Minibinder edits against the ABC transporter domain of human ABCB9

A loop phenylalanine, with a tyrosine beside it, forms an aromatic ledge at this site on the human oligopeptide transporter ABCB9. All structures and outcomes here come from computation, and none is a laboratory measurement.

Target sequence: VDFENVTFTYRTRPHTQVLQNVSFSLSPGKVTALVGPSGSGKSSCVNILENFYPLEGGRVLLDGKPISAYDHKYLHRVISLVSQEPVLFARSITDNISYGLPTVPFEMVVEAAQKANAHGFIMELQDGYSTETGEKGAQLSGGQKQRVAMARALVRNPPVLILDEATSALDAESEYLIQQAIHGNLQKHTVLIIAHRLSTVEHAHLIVVLDKGRVVQQGTHQQLLAQGGLYAKLVQR

Starting binder, 71 residues: SEKEKEKEEEKIMRIFQKIYEIAEKLIKKYNDKELAEQLFEFFLELLEYYEESERVSSFLIELLHHVRYLL

The binder has three helices. Helix 2 covers the ledge, target Phe52 and Tyr53, while helix 1 meets target Phe89, Arg91 and Tyr99. Helix 3 runs along target Ser80 to Val87 and reaches Glu50. This design is the current lead until an improved variant replaces it.

Round 1. Under L44Q, H65R and L71M, predicted affinity goes down. Binder Gln44 trades packing on target Phe52 for backbone hydrogen bonds, Arg65 forms a salt bridge to target Glu50, and Met71 loses the leucine's contact with target His72. The added polar contacts bring no net gain, and no single edit can be blamed.

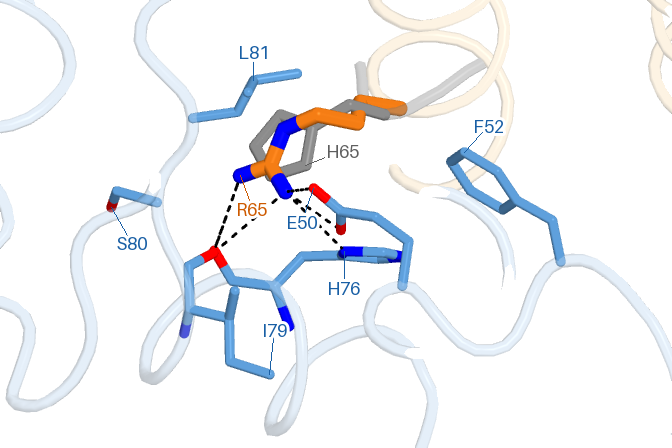
H65R near target Glu50, His76 and Ile79, with the old side chain gray, the new one orange and target residues blue. These views use one predicted model apiece and draw its polar contacts as dashes; only those that persist from model to model count as bonds in the text.

Round 2. By the model's reckoning, the H66Y, R68S, Y69S variant binds about as well as the current lead. Binder Tyr66 keeps the histidine's hydrogen bond to target Arg152. The serines give up bonds to target Glu50 and Gly100, which suggests these are dispensable or offset by the tyrosine.

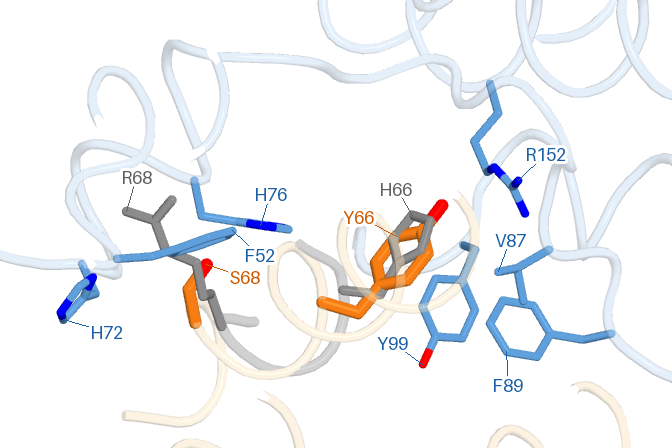
H66Y and R68S with target His72, Phe89, Tyr99 and Arg152.

Round 3. If K33E and E62Q are introduced, binding is expected to stay about the same. Binder Glu33 removes a positive charge near target Lys73 but finds no steady partner. Binder Gln62 still lies against target Ser83, Pro86 and Val87, without the salt bridge to Arg152. The effects may be small or may cancel.

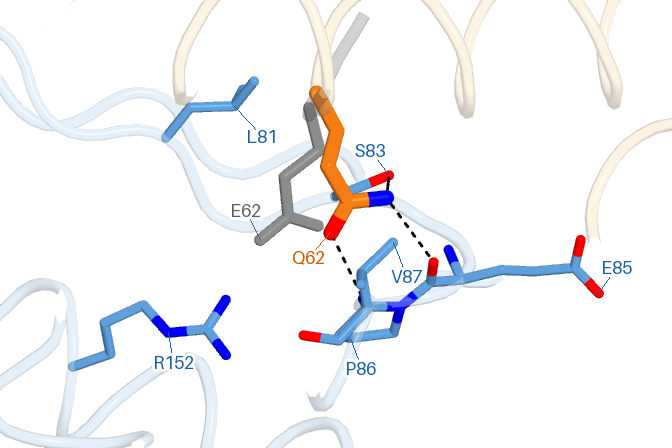
E62Q with target Ser83, Pro86, Val87 and Arg152.

Round 4. Computed for F59H and R68Y: weaker binding. Binder Phe59 rests on target Glu85 and Val87, which the more polar histidine only grazes. Binder Tyr68 swaps the salt bridge to target Glu50 for backbone bonds to His72 and Lys73. Since round 2 tolerates losing that bridge, the lost phenylalanine packing is the likelier cost.

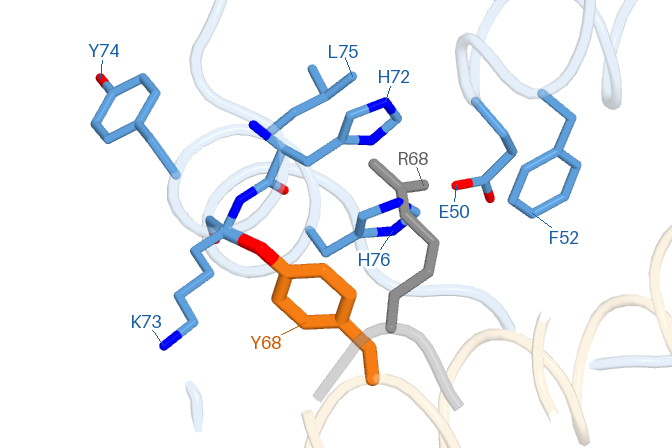
R68Y with target Glu50, His72, Lys73 and His76.

Round 5. Under E21F, modelled affinity drops. Binder Glu21 bonds to the backbone of target Ala90 and pairs with Arg91. Phenylalanine can do neither and settles against target Val87 and Phe89. Nearby, binder Gln17 loses its bond to the target Leu88 backbone, so the cost may include disturbing a neighbour.

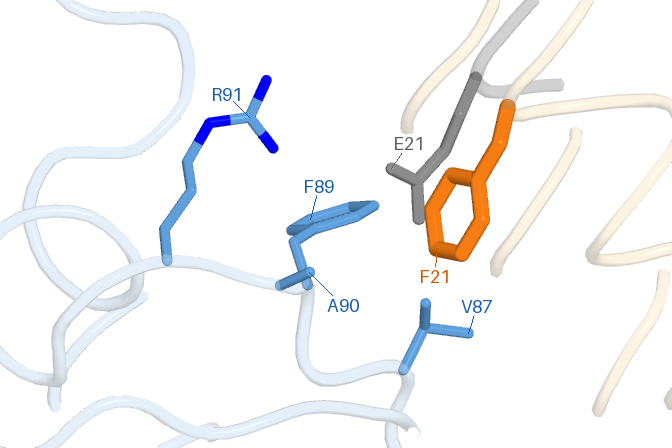
E21F with target Val87, Phe89, Ala90 and Arg91.

Round 6. The I61R, H66F variant is predicted to be a stronger binder, and becomes the current lead. Where binder Ile61 simply leans on target Asn47, arginine hydrogen-bonds to it, lies along Val46 and Phe52, and reaches the Asp164 carboxylate. Binder Phe66 gives up a hydrogen bond to target Arg152 but adds Val87 to its packing on Phe89, Tyr99 and Arg152. The new charge pair, the more hydrophobic ring or both could explain the gain.

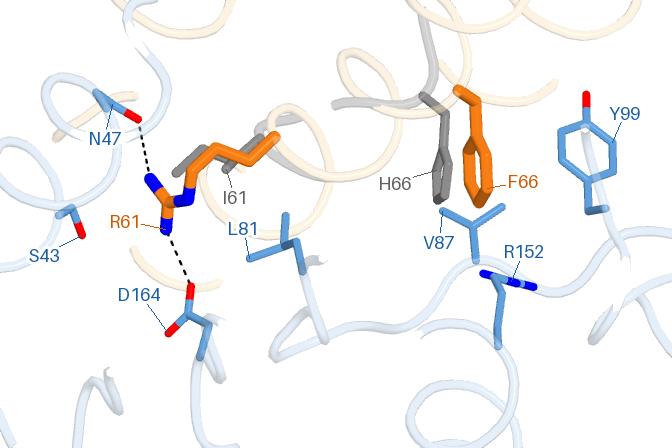
H66F and I61R with target Asn47, Val87, Tyr99 and Asp164.

Round 7. With Q17V, L47T and S58N introduced, binding is expected to weaken. Binder Val17 cannot keep the bond to the target Leu88 backbone, and Thr47 exchanges packing on the ledge for a hydrogen bond to target Tyr53. Binder Asn58 bonds to target Ser43, leaving the serine's partners Ser83, Gln84 and Asp164. Any of these losses could matter.

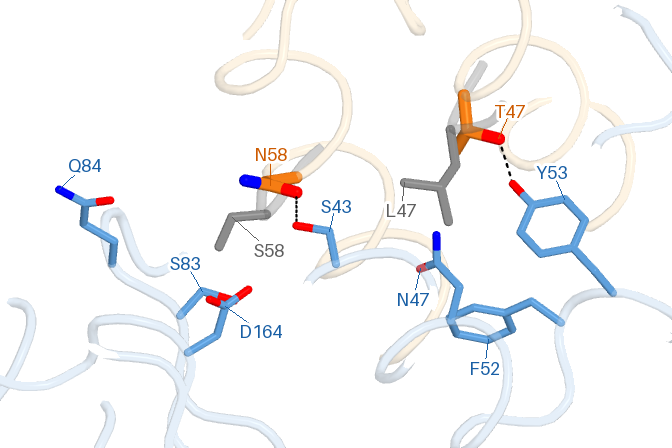
S58N and L47T with target Ser43, Tyr53, Ser83 and Gln84.

Round 8. Computed for E54T, R61K and E62W: much weaker binding. Binder position 54 stays marginal, and Lys61 keeps the bridge to target Asp164 while moving its hydrogen bond from Asn47 to Ser43. Binder Trp62 loses the glutamate's bonds to target Arg152 and the Val87 backbone. Its bulk may suit this stretch poorly, though it is not tested alone.

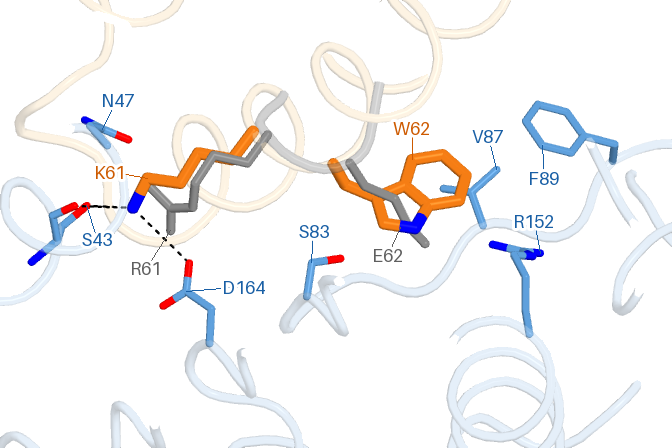
R61K and E62W with target Ser43, Val87, Arg152 and Asp164.

Round 9. Under E62M, H65S and F66Y, predicted affinity falls. Binder Met62 offers packing in place of polar bonds, and Tyr66 adds a hydrogen bond to target Arg152. Binder Ser65 loses the histidine's bond to target Glu50 and its contact with Ser80 and Leu81, so serine may be too short here.

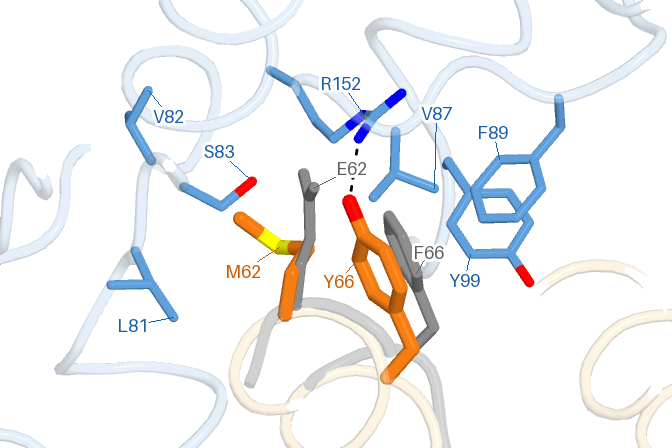
E62M and F66Y with target Leu81, Val87, Phe89 and Arg152.

Round 10. By the model's reckoning, the E24I, E51Y, E54Y variant is a far weaker binder. In the current lead, binder Glu24 and Glu51 pair with target Arg91 and Arg13, while Glu54 is peripheral. The variant cannot be placed reliably on the target, so its contacts cannot tell us whether lost charge or added bulk is responsible.

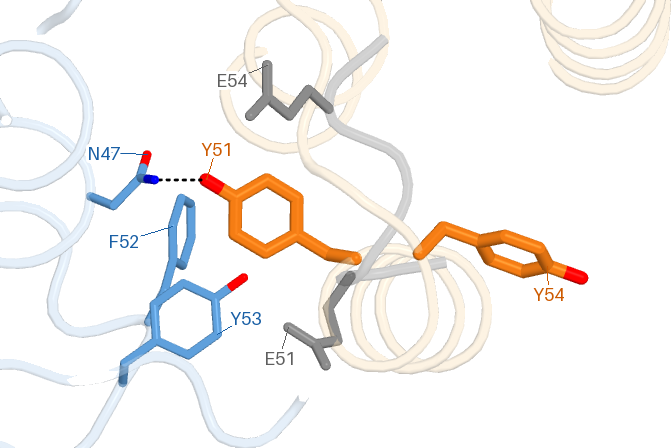
E51Y and E54Y near target Asn47, Phe52 and Tyr53, with the old binder laid onto the new pose.

Round 11. If L44Q and L47Y are introduced, binding is predicted to weaken slightly. Binder Gln44 again bonds to the backbone of target Phe52, and Tyr47 leaves the ledge for target Tyr10 and a hydrogen bond to Asn47. Neither position now packs against Phe52, a possible source of the small loss.

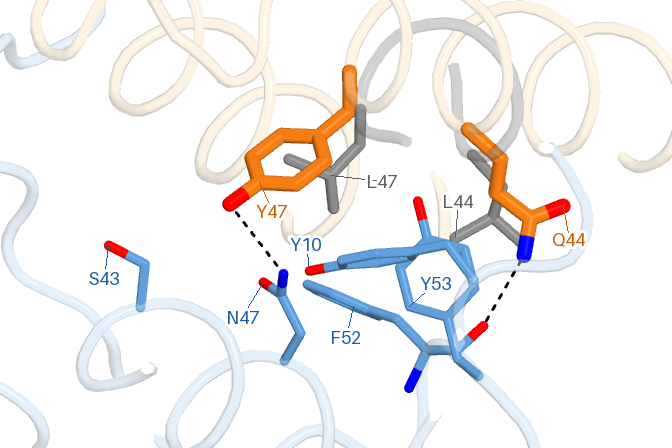
L47Y and L44Q with target Tyr10, Asn47, Phe52 and Tyr53.

Round 12. Computed for L44Y, E48F and F66I: much weaker binding. Binder Tyr44 still covers the ledge, but Phe48 forfeits the glutamate's hydrogen bonds to target Arg11 and Thr12, and Ile66 loses touch with target Arg152. That loop's backbone and hydroxyl probably suit a carboxylate better than a ring, although all three edits may contribute.

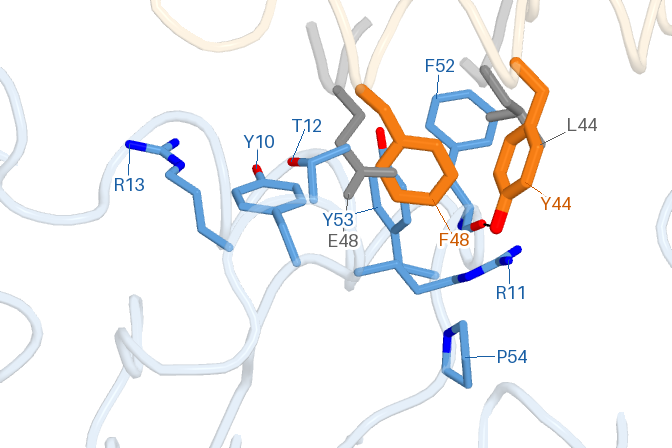
E48F and L44Y with target Arg11, Thr12, Phe52 and Tyr53.

Round 13. Under E21W, modelled affinity holds steady. Binder Glu21 in the current lead only rests on target Phe89, and tryptophan does likewise. The glutamate's bonds to target Ala90 and Arg91 are already absent, which may explain why an aromatic ring costs less here than in round 5.

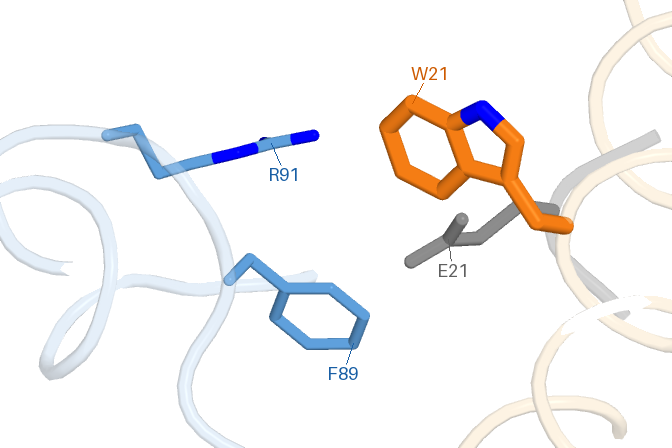
E21W with target Phe89 and Arg91.

Round 14. The R61Y, H65W variant is computed to be a weaker binder than the current lead. Binder Tyr61 packs broadly around target Val46 and Leu81 but cannot form the salt bridge to Asp164. Binder Trp65 retains a hydrogen bond to target Glu50 while leaving Ser80 and Leu81. The larger rings apparently do not repay what is lost.

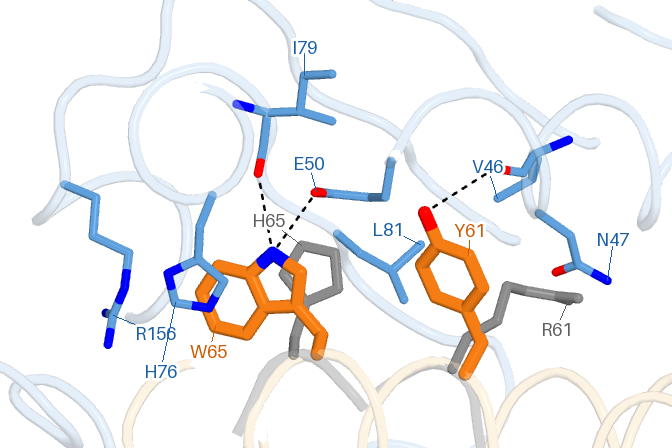
H65W and R61Y with target Val46, Glu50, His76 and Leu81.

Round 15. If Y20T, L44E and S58L are introduced, binding is expected to weaken sharply. The edits remove binder Tyr20 from target Phe89 and Tyr99, put a charge on the ledge, and delete the binder Ser58 hydroxyl near target Ser83. No dependable arrangement emerges for the complex, so the cause stays unresolved.

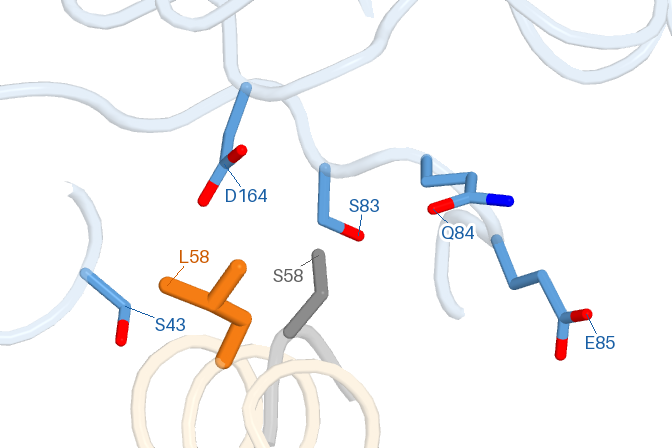
S58L with target Ser83, Gln84, Glu85 and Asp164.

Round 16. Computed for E24Y, L47S and E62M: essentially unaltered binding. Binder Tyr24 and Met62 lose salt bridges to target Arg91 and Arg152, and Ser47 only brushes target Tyr53. The methionine does gain target Leu81, but the contacts do not readily explain such tolerance.

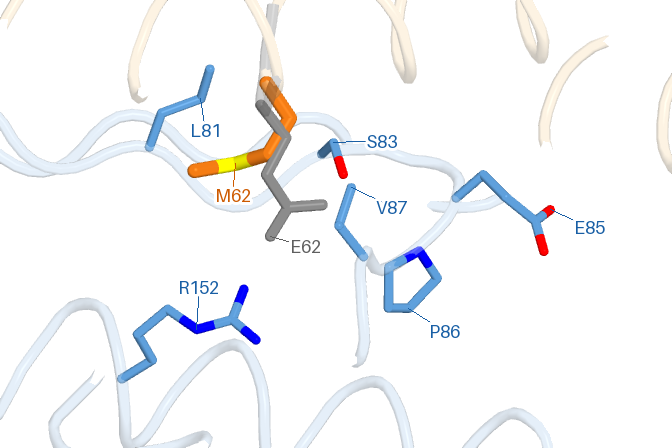
E62M with target Leu81, Ser83, Val87 and Arg152.

Round 17. Under E6R, E51M and E62G, predicted affinity goes up, and all three edits enter the current lead. Binder position 6 has no steady contact before or after. Binder Met51 keeps packing on target Tyr10 and Arg13 without the salt bridge, and Gly62 gives up nearly all the glutamate's contacts. Removing a partly buried carboxylate may save the cost of stripping away its water, but the credit cannot be divided.

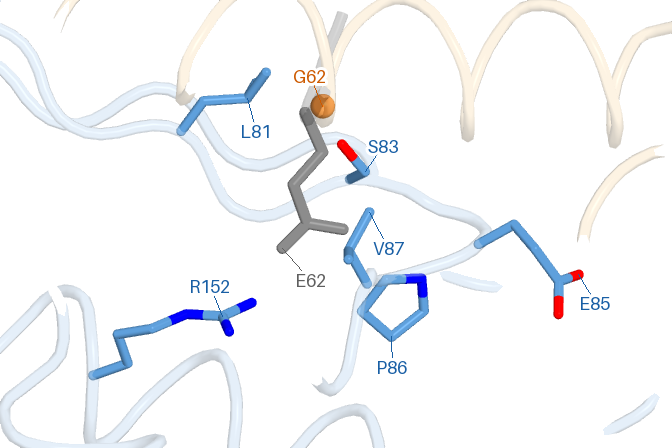
E62G with target Ser83, Pro86, Val87 and Arg152.

Round 18. By the model's reckoning, the L44Q variant is a slightly stronger binder, and it becomes the current lead. Binder Gln44 stays against target Tyr53 and replaces packing on Phe52 with a hydrogen bond to its backbone, while its own backbone bonds to Tyr53. An amide seems to suit the ledge's polar rim. The losses in rounds 1 and 11 may therefore reflect the accompanying edits or the different backgrounds.

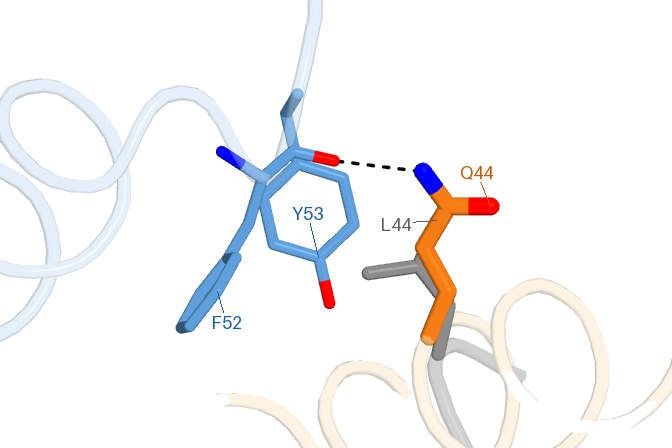
L44Q with target Phe52 and Tyr53.

Round 19. With E37K introduced, binding is expected to stay about the same. Neither glutamate nor lysine at binder position 37 makes lasting contact with the target, which probably explains why reversing the charge matters little. The edit is not kept.

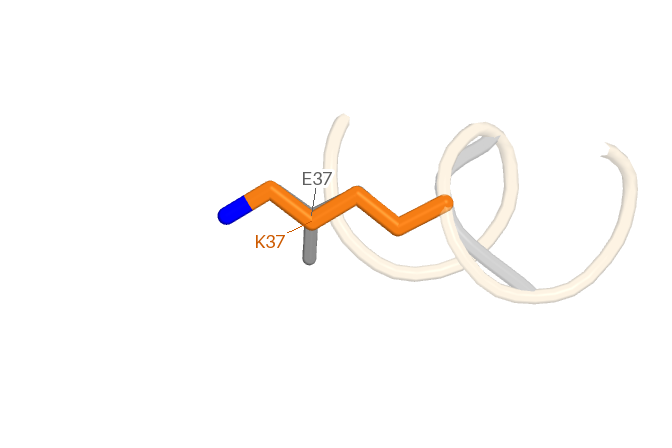
E37K, with no target residue close enough to draw.

The best design is the lead from round 18. It carries E6R, L44Q, E51M, I61R, E62G and H66F, and is predicted to bind far better than the start, with a confidently modelled interface.

Final sequence: SEKEKRKEEEKIMRIFQKIYEIAEKLIKKYNDKELAEQLFEFFQELLEYYMESERVSSFLRGLLHFVRYLL

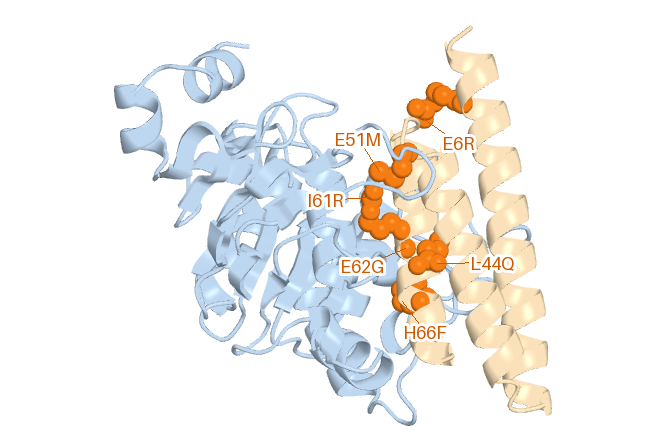
The final complex, with the target pale blue, the binder pale orange and side chains that differ from the start as orange spheres.

The predictions favor a helix 3 that combines hydrophobic rings with well-placed polar groups. Binder Phe59 covers target Val87, and Phe66 sits against target Phe89 and Tyr99. Binder Arg61 reaches target Asn47 and Asp164, His65 bonds to target Glu50, and the small Ser58 bonds along target Ser83 to Glu85. Binder position 62 needs no charge, and holds glycine in the best design.

On helix 2, they favor binder Glu48 for hydrogen bonds to the target Thr12 loop and, slightly, Gln44 at the ledge. On helix 1, the best design keeps Gln17 bonded to the target Leu88 backbone and Tyr20 against target Phe89 and Tyr99.

The predictions argue against large aromatics at binder positions 48, 61, 62 and 65, against enlarging Ser58, and against phenylalanine at 21 while the glutamate there is making polar bonds. Most of these preferences rest on combined edits and remain inferences. A salt bridge is not in itself a reason to keep a residue, since several disappear with no net predicted cost.